# Side-chain edits in a minibinder against a Devosiaceae J domain-containing protein

The target was a J domain-containing protein from Devosiaceae.

Target sequence: MTVFDPYKVLEVSKAARPADIKQAYRRKVQLAHPDRGGDPEHFVVVVRAFGLLSDPDSRRLFDETGIIDDEAVTSYRREVAAILADMFDAAVETAIATRLKLENVDFIAQMSAAVQTGLADARLSMARTDTEIGALQTLRARIRRTDEDRNIFAERLDAQVAAKAEQHRTIKRRVAMLETALAELGNYESEIELIAALEAEG

Starting binder sequence: MSIEELIEKNKEILRKAQGEDKEIEAYRFPEEKALVFVFEFEGNKVAVVVALDDDGKIKSARYIILPPGEAKNVTEESLKELF

Modelled complex:
């Protein structure tokens, strides 16, 4: 765990609303500002905490994975956009192949459903990985050496737990990425023409 | 018109539009005031989501191509995710 915790720096809860974060930032930055005799190192830390928490994507990524690197946030956003673009292209190609009138297809709803399915799967994988770590740690506790020498089996189990912990972090990042994708899809509206054959009967 | 008559009417319309030999499954969602018709074309499951107003008239009707995993496990529960 890093020593930097933006919630502690701004003295706000993890559930704080954006307005609460902004208000806390204003109070903290006013006290820490170098122009008013504040500590310049603390001022930088306060500004950094606000920058992270005021950006919904940075905040979500930090809350899910602990990542606080601006380049990682930019790469993450680019990755989400690329995934959504690929999904859209594939959805359009499939609609053409099924000879559907594109004006009648709800591509936003289609992609949202696919992302929600991926989220459910990722969350199950995360829970399964947690269970596997627990099982390995339980087994580790049951294999004891009768002397003070090296326990080679405990070392193997420690290595396996470390590998599972890395998988868990990867899955958590995937969950955050899919949540970001779903939120991004929520920024779009689609004008969908009613299927003409059904309208004529109504 | 009864809901059953509306279902059969819509099935007939969809068969004509997509091919008269299409196997079409119909699902009812009375709480959502919706009907969903599912058919298969070239390995893809396509849902037609029909929203009804309070008078039972069609308010909207749109296609959603189901994701591959969802297409294999089409149930009332899985189709609720389209709403």
């Amino acid at each position: 765990m890093t020593v930097f915790d933006p919630y502690k720096v701004l003295e706000v809860s993890k559930a704080a609303r954006p307005a609460d974060i902004k208000q806390a930032y204003r109070r903290k930055v006013q006290l820490a500002h170098p122009d008013r005799g504040g500590d310049p190192e603390h001022f930088v830390v306060v500004v950094r905490a606000f920058g992270l928490l005021s950006d919904p994507d940075s905040r979500r990524l930090f809350d899910e994975t602990g990542i606080i690197d601006d380049e990682a946030v930019t790469s993450y956003r680019r990755e989400v956009a690329a995934i959504l673009a690929d999904m859209f292209d594939a959805a359009v190609e499939t609609a053409i192949a099924t000879r559907l009138k594109l004006e009648n297809v709800d591509f936003i709803a289609q992609m949202s459903a696919a992302v929600q399915t991926g989220l459910a799967d990722a969350r199950l994988s995360m829970a399964r990985t947690d269970t596997e770590i627990g099982a390995l740690q339980t087994l580790r506790a049951r294999i004891r050496r009768t002397d003070e020498d090296r326990n080679i089996f405990a070392e193997r189990l420690d290595a396996q737990v470390a590998a599972k912990a890395e998988q868990h972090r990867t899955i958590k990042r995937r969950v955050a990425m899919l949540e970001t994708a779903l939120a991004e899809l929520g920024n779009y509206e689609s004008e969908i023409e009613l299927i003409a054959a059904l309208e004529a009967e109504g | 018109m009864s809901i059953e008559e509306l279902i059969e009417k819509n099935k007939e319309i969809l068969r004509k539009a997509q091919g008269e030999d299409k196997e079409i499954e119909a699902y009812r969602f009375p709480e959502e005031k919706a009907l969903v018709f599912v058919f298969e074309f070239e390995g893809n499951k396509v849902a037609v989501v029909v929203a009804l107003d309070d008078d039972g008239k069609i308010k909207s009707a749109r296609y959603i191509i189901l994701p591959p995993g969802e297409a294999k496990n089409v149930t009332e529960e899985s189709l609720k995710e389209l709403f």

Nothing here was measured: all structures and binding outcomes are computed predictions.

## Ile13Gly

Ile13Gly, in the binder's first helix, was predicted to be very helpful. Isoleucine had rested against target Ala197, Leu198 and Glu201, whereas glycine only grazed them. Removing a hydrophobic contact is usually costly, so the gain suggests that the branched side chain had hindered the fit of the target's C-terminal segment. The variant became the parent sequence, the basis for further edits.

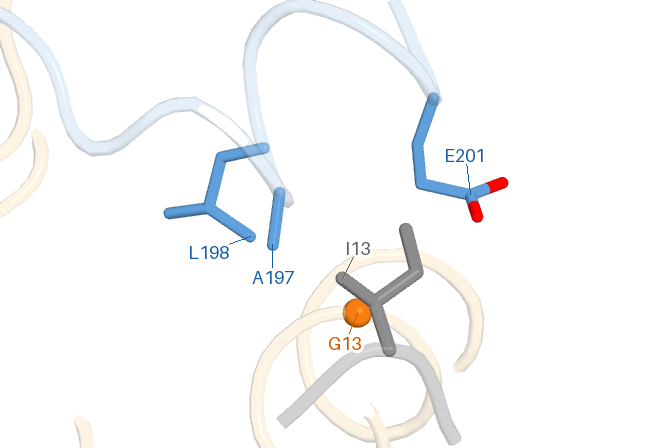
Ile13Gly beside target Ala197, Leu198 and Glu201, with the old side chain in gray, the new residue in orange and the target residues in blue. These views use one predicted model apiece and draw its polar contacts as dashes; the description keeps to bonds found in a majority of the models.

## Phe41Gln

On the binder's second strand, Phe41Gln was predicted to be helpful. Phenylalanine had lain against target Thr98 and Arg99. Glutamine kept the Thr98 contact and added a hydrogen bond to that residue's backbone, which a phenyl ring cannot supply.

Next door, binder Glu42 gained contacts with target Ala97, Thr98 and Arg99, while binder Ile64, Ile65 and Pro67 lost packing against target Ala109, Gln110 and Ala114, respectively. The new interactions apparently outweighed the losses, and the edit joined Gly13 in the parent sequence.

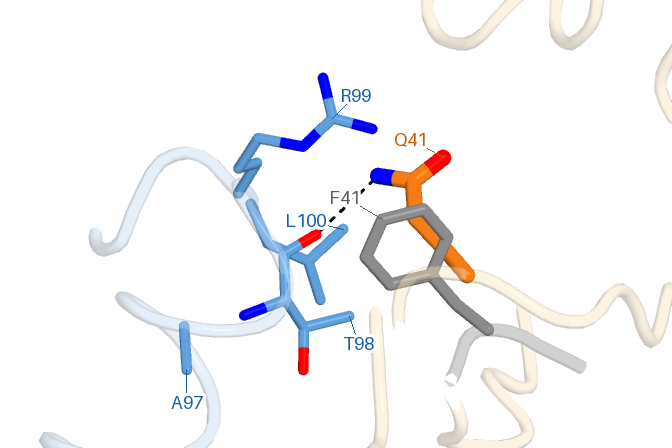
Phe41Gln with target Ala97, Thr98, Arg99 and Leu100.

## Ile65Asn

The fourth-strand edit Ile65Asn was predicted to be very harmful and was dropped. Isoleucine had nestled among target Thr94, Ala95 and Leu100, with its backbone hydrogen-bonded to target Gln110. The variant could not be placed reliably on the target, leaving its contacts unknown. A polar amide was probably a poor substitute for hydrocarbon in this largely nonpolar patch.

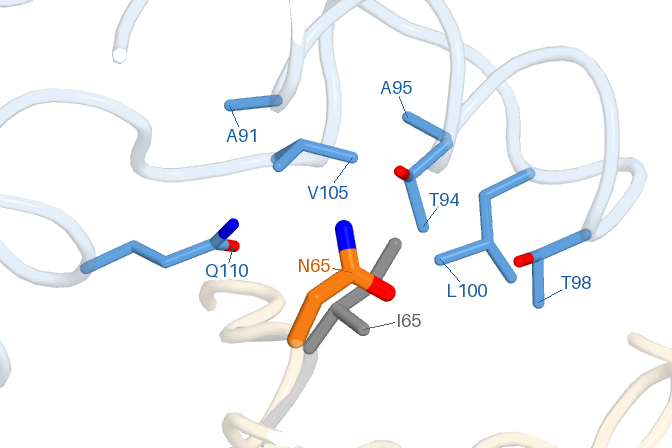
Ile65Asn superimposed on the parent's pose, near target Thr94, Ala95, Leu100 and Gln110.

## Gln18Tyr

Gln18Tyr, in the first helix, was predicted to be harmless but brought no clear gain. Glutamine had only brushed target Arg99 and Leu100, and tyrosine made fuller contact with Leu100. Elsewhere, binder Lys9 gained a hydrogen bond to the backbone of target Glu201, while binder Gln41 lost its bond to target Thr98. These changes may have offset each other. The parent sequence kept Gln18.

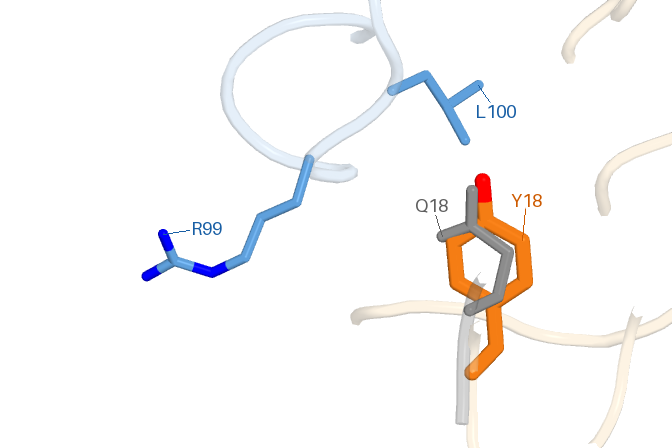
Gln18Tyr next to target Arg99 and Leu100.

## Ala17Gly

The prediction for Ala17Gly, also in the first helix, was neutral, and the edit was not retained. Both alanine and glycine lay at the limit of contact with target Ala197, so the methyl group seems to have contributed little to the interface.

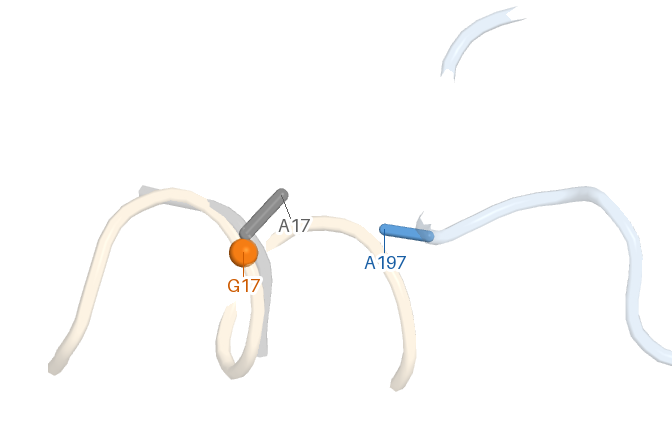
Ala17Gly opposite target Ala197.

## Ala61Trp

On the fourth strand, Ala61Trp was predicted to do severe harm. In the parent model, alanine made only light contact with target Glu193, Leu194, Ile195 and Leu198. Tryptophan pressed against target Ile195 and Ala197, but its large indole ring may have prevented the two backbones from approaching comfortably. Alanine stayed.

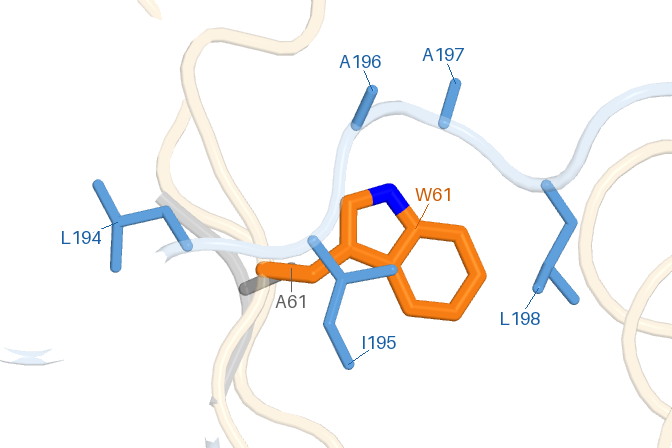
Ala61Trp with the target segment from Leu194 to Leu198.

## Tyr63Asp

Tyr63Asp was predicted to be highly harmful and was discarded. From the fourth strand, tyrosine had contacted target Leu100, Asn104, Val105 and Ile195, while its main chain formed hydrogen bonds with those of target Asn104 and Asp106. No dependable arrangement of the complex emerged with aspartate. A short, charged side chain would be expected to cover this hydrophobic surface poorly and to resist burial there.

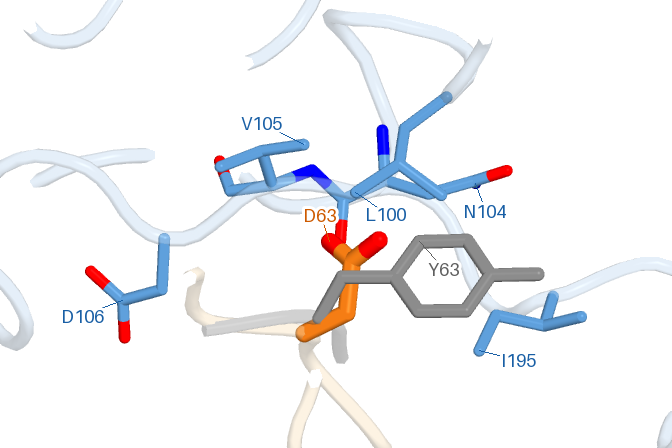
Tyr63Asp overlaid on the parent's pose, among target Leu100, Asn104, Val105, Asp106 and Ile195.

## Ala17Phe

Ala17Phe came out as harmless in the prediction, about level with the parent sequence, and was not adopted. The ring settled against target Ala197, which alanine had scarcely reached. Binder Glu20 also gained a salt bridge to target Arg99, and binder Val48 a contact with target Ile195, yet these additions yielded no clear advantage. With glycine, alanine and phenylalanine faring alike, position 17 appeared indifferent to size.

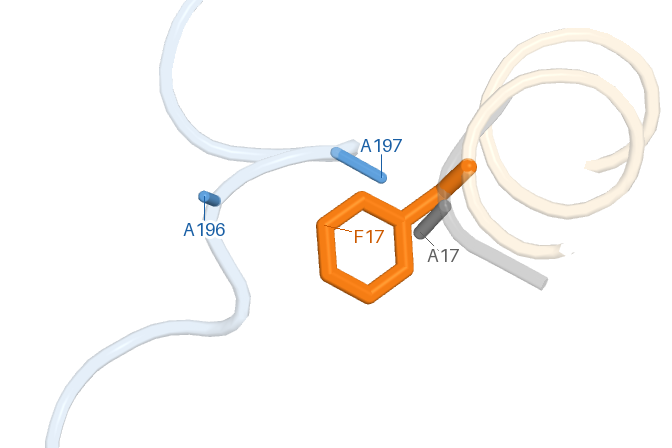
Ala17Phe beside target Ala196 and Ala197.

## Tyr63Phe

Removing a hydroxyl group through Tyr63Phe was predicted to be harmless, with no evident benefit. Phenylalanine preserved the contacts with target Leu100, Asn104, Val105 and Ile195 and the main-chain pairing, although binder Glu70 lost a hydrogen bond to target Thr117. Set beside the aspartate variant, this suggests that the ring mattered and the hydroxyl was dispensable. The parent sequence retained tyrosine.

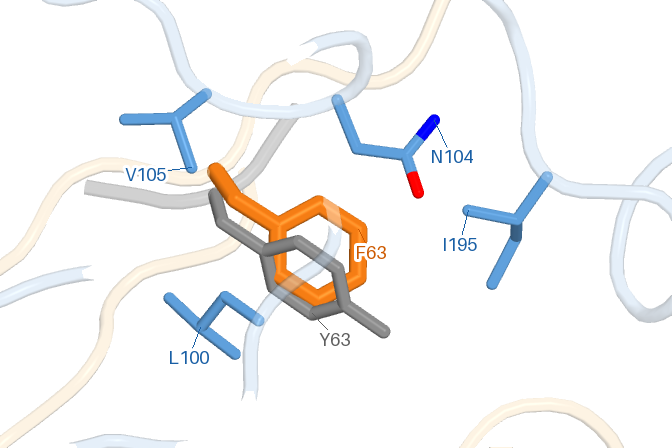
Tyr63Phe among target Leu100, Asn104, Val105 and Ile195.

## Ile65Tyr

Substantial harm was predicted for Ile65Tyr, which was set aside. Tyrosine kept the contact with target Thr94 and the backbone bond to target Gln110. It also lay against target Ala91 and Gln110, adding hydrogen bonds to the Ala91 backbone and to Gln110, and binder Glu20 gained a salt bridge to target Arg99.

However, isoleucine's contacts with target Ala95 and Leu100 were gone. The poor showing of both asparagine and tyrosine implies a site suited to a compact aliphatic group, whose fit extra hydrogen bonds could not replace.

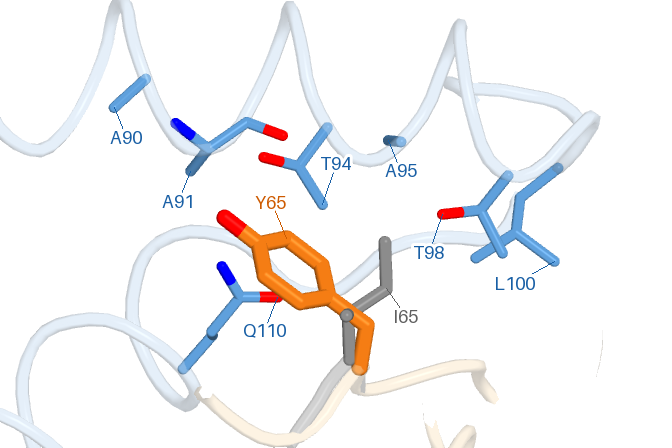
Ile65Tyr with target Ala91, Thr94, Ala95, Leu100 and Gln110.

## Arg62Leu

Arg62Leu, on the fourth strand, was predicted to be very harmful. Arginine had formed a salt bridge with target Asp106 and leaned against both that residue and target Ile192. The leucine variant had no trustworthy modelled position on the target. Loss of the charge pair is a plausible cause, although leucine also differs in reach and shape. Arginine was kept.

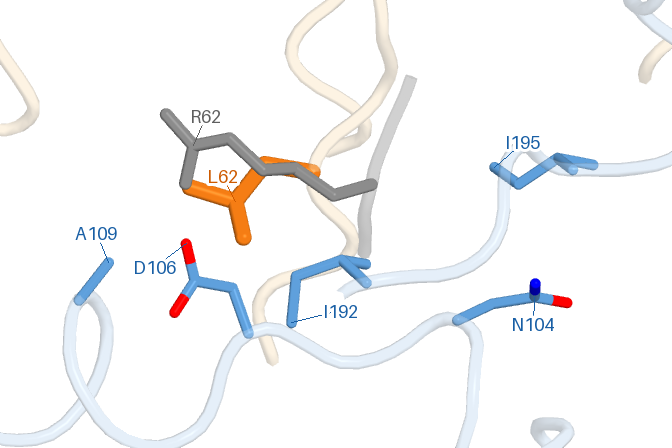
Arg62Leu placed on the parent's pose, near target Asn104, Asp106, Ala109, Ile192 and Ile195.

## Glu42Trp

The loop edit Glu42Trp was predicted to be severely harmful and went no further. Glutamate had lain along target Ala97, Thr98 and Arg99 and paired its charge with the arginine. With tryptophan, the binder's placement became uncertain. The edit both removed a negative charge and introduced a bulky ring, and either could have been responsible.

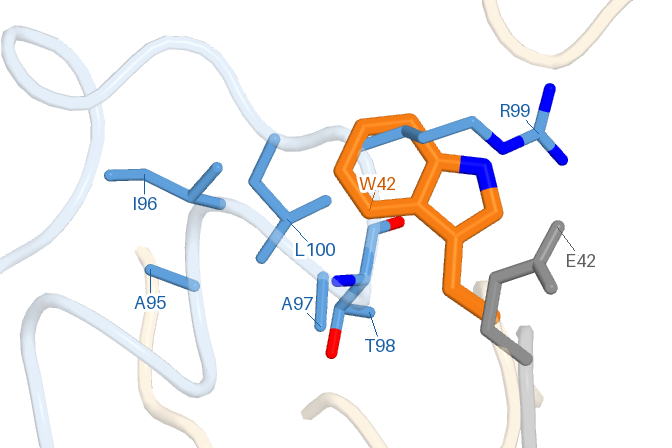
Glu42Trp superimposed on the parent's pose, alongside target Ala95 through Leu100.

## Val46Tyr

On the third strand, Val46Tyr was predicted to be strongly harmful. Valine had touched target Leu100; tyrosine did so too and also reached target Thr98, forming a hydrogen bond. However, binder Gln41 lost its packing against target Thr98, and binder Glu42 lost its packing against target Ala97 and Arg99.

New contacts from binder Ile58, Ile65 and Pro67 to target Glu201, Gln110 and Ala114, respectively, did not compensate. The larger side chain probably disturbed the fit around target Thr98, and the parent sequence kept valine.

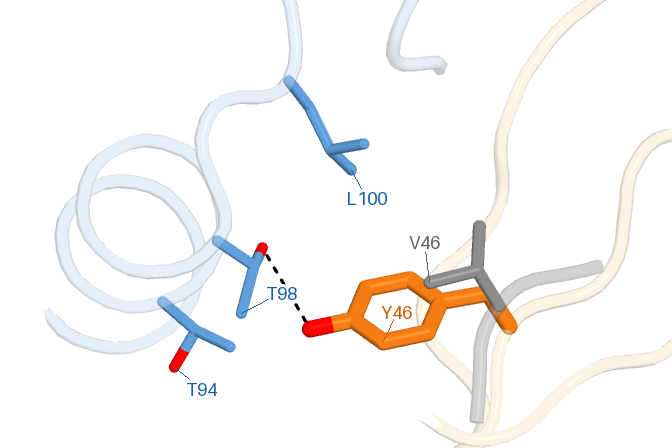
Val46Tyr near target Thr94, Thr98 and Leu100.

## Leu14Phe

Leu14Phe, in the first helix, was predicted to be harmful and was not carried forward. Leucine and phenylalanine both rested on target Leu198, so the contacts did not explain the difference.

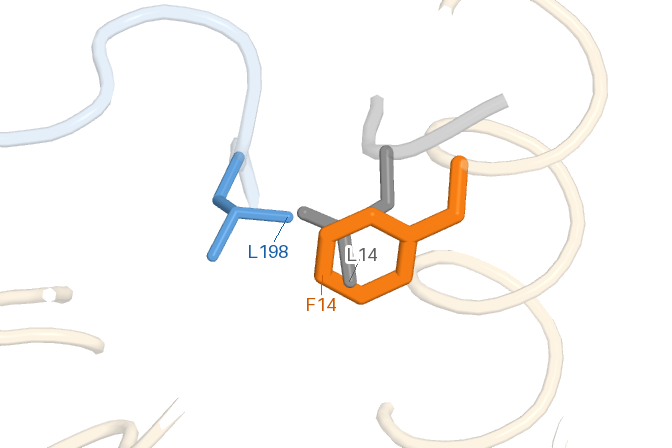
Leu14Phe against target Leu198.

## Glu81Leu

In the binder's third helix, Glu81Leu was predicted to be helpful. Glutamate had only skimmed target Ala113 and Gln116, whereas leucine sat against Gln116. Binder Glu70 also gained packing against target Thr117, and binder Glu20 a salt bridge to target Arg99. An uncharged side chain may have settled more readily on this target helix, since it sheds water more easily than a carboxylate. The edit entered the parent sequence.

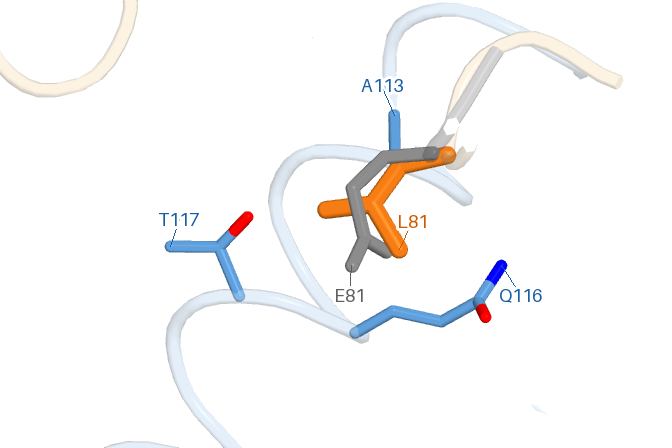
Glu81Leu with target Ala113, Gln116 and Thr117.

## Ala61Ile

Ala61Ile was predicted to be harmful and was left out. In the updated parent model, alanine touched target Ile195 and shared a main-chain hydrogen bond with it. Isoleucine contacted target Leu194, Ile195 and Leu198 but lacked that bond.

Binder Ile64 gained a contact with target Ala109, while binder Ile58 lost one with target Leu198 and binder Glu20 lost its salt bridge to target Arg99. As with tryptophan, added bulk at position 61 seemed to interfere with a close approach of the chains.

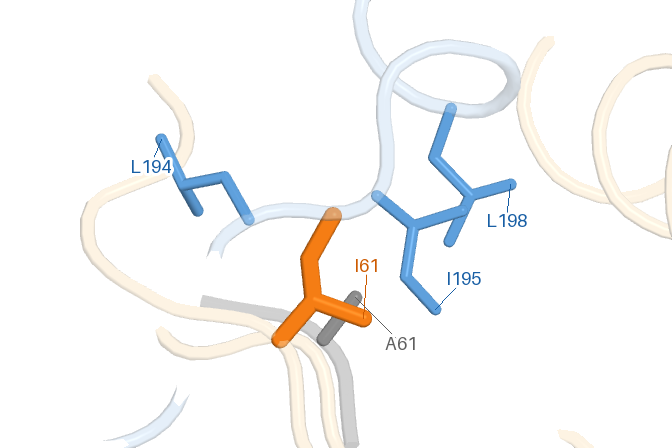
Ala61Ile beside target Leu194, Ile195 and Leu198.

## Lys57Arg

The loop edit Lys57Arg was predicted to make no appreciable difference. Lysine had marginal contact with target Gly202, and arginine had no persistent partner on the target, consistent with a peripheral position. The parent sequence was unchanged.

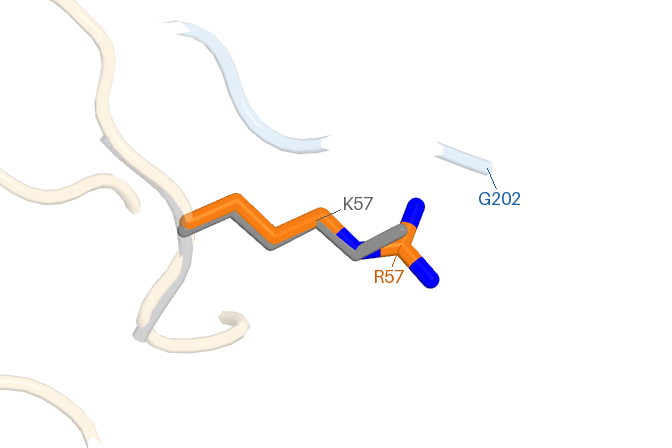
Lys57Arg near target Gly202.

## Ile13Gly + Phe41Gln + Glu81Leu

The best design of the series combined Ile13Gly + Phe41Gln + Glu81Leu and was predicted to be far better than the starting binder.

Final binder sequence: MSIEELIEKNKEGLRKAQGEDKEIEAYRFPEEKALVFVFEQEGNKVAVVVALDDDGKIKSARYIILPPGEAKNVTEESLKLLF

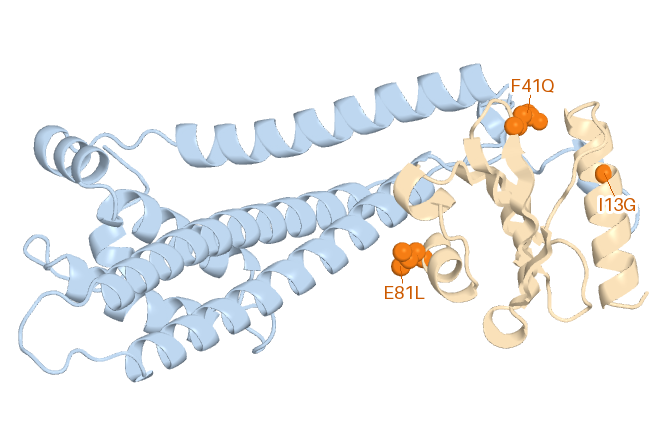
The whole final complex, with the target in pale blue, the binder in pale orange and the side chains that differ from the start as orange spheres.

## What the predictions favored

The final interface was modelled with confidence and centered on the binder's fourth strand, whose main chain paired with target Asn104, Asp106 and Ile195. Along this strand, the predictions favored a small alanine at 61, arginine at 62 opposite target Asp106, an aromatic ring at 63, and a compact, hydrophobic isoleucine at 65 against target Ala95 and Leu100.

Around target Thr98, Arg99 and Leu100, they favored a hydrogen-bonding glutamine at binder position 41, glutamate at 42 and the modestly sized valine at 46. Near target Leu198, glycine was preferred to isoleucine at binder position 13, and leucine to phenylalanine at 14. Leucine at binder position 81 suited the surface at target Gln116, while the edits at binder positions 17, 18 and 57 mattered little.

The predictions argued against large side chains at binder positions 42, 46, 61 and 65, against short polar or charged replacements at 63 and 65, and against exchanging the charged residues at 42 and 62 for hydrophobic ones. Several harmful variants made new contacts, so an added interaction was best weighed against whatever it displaced.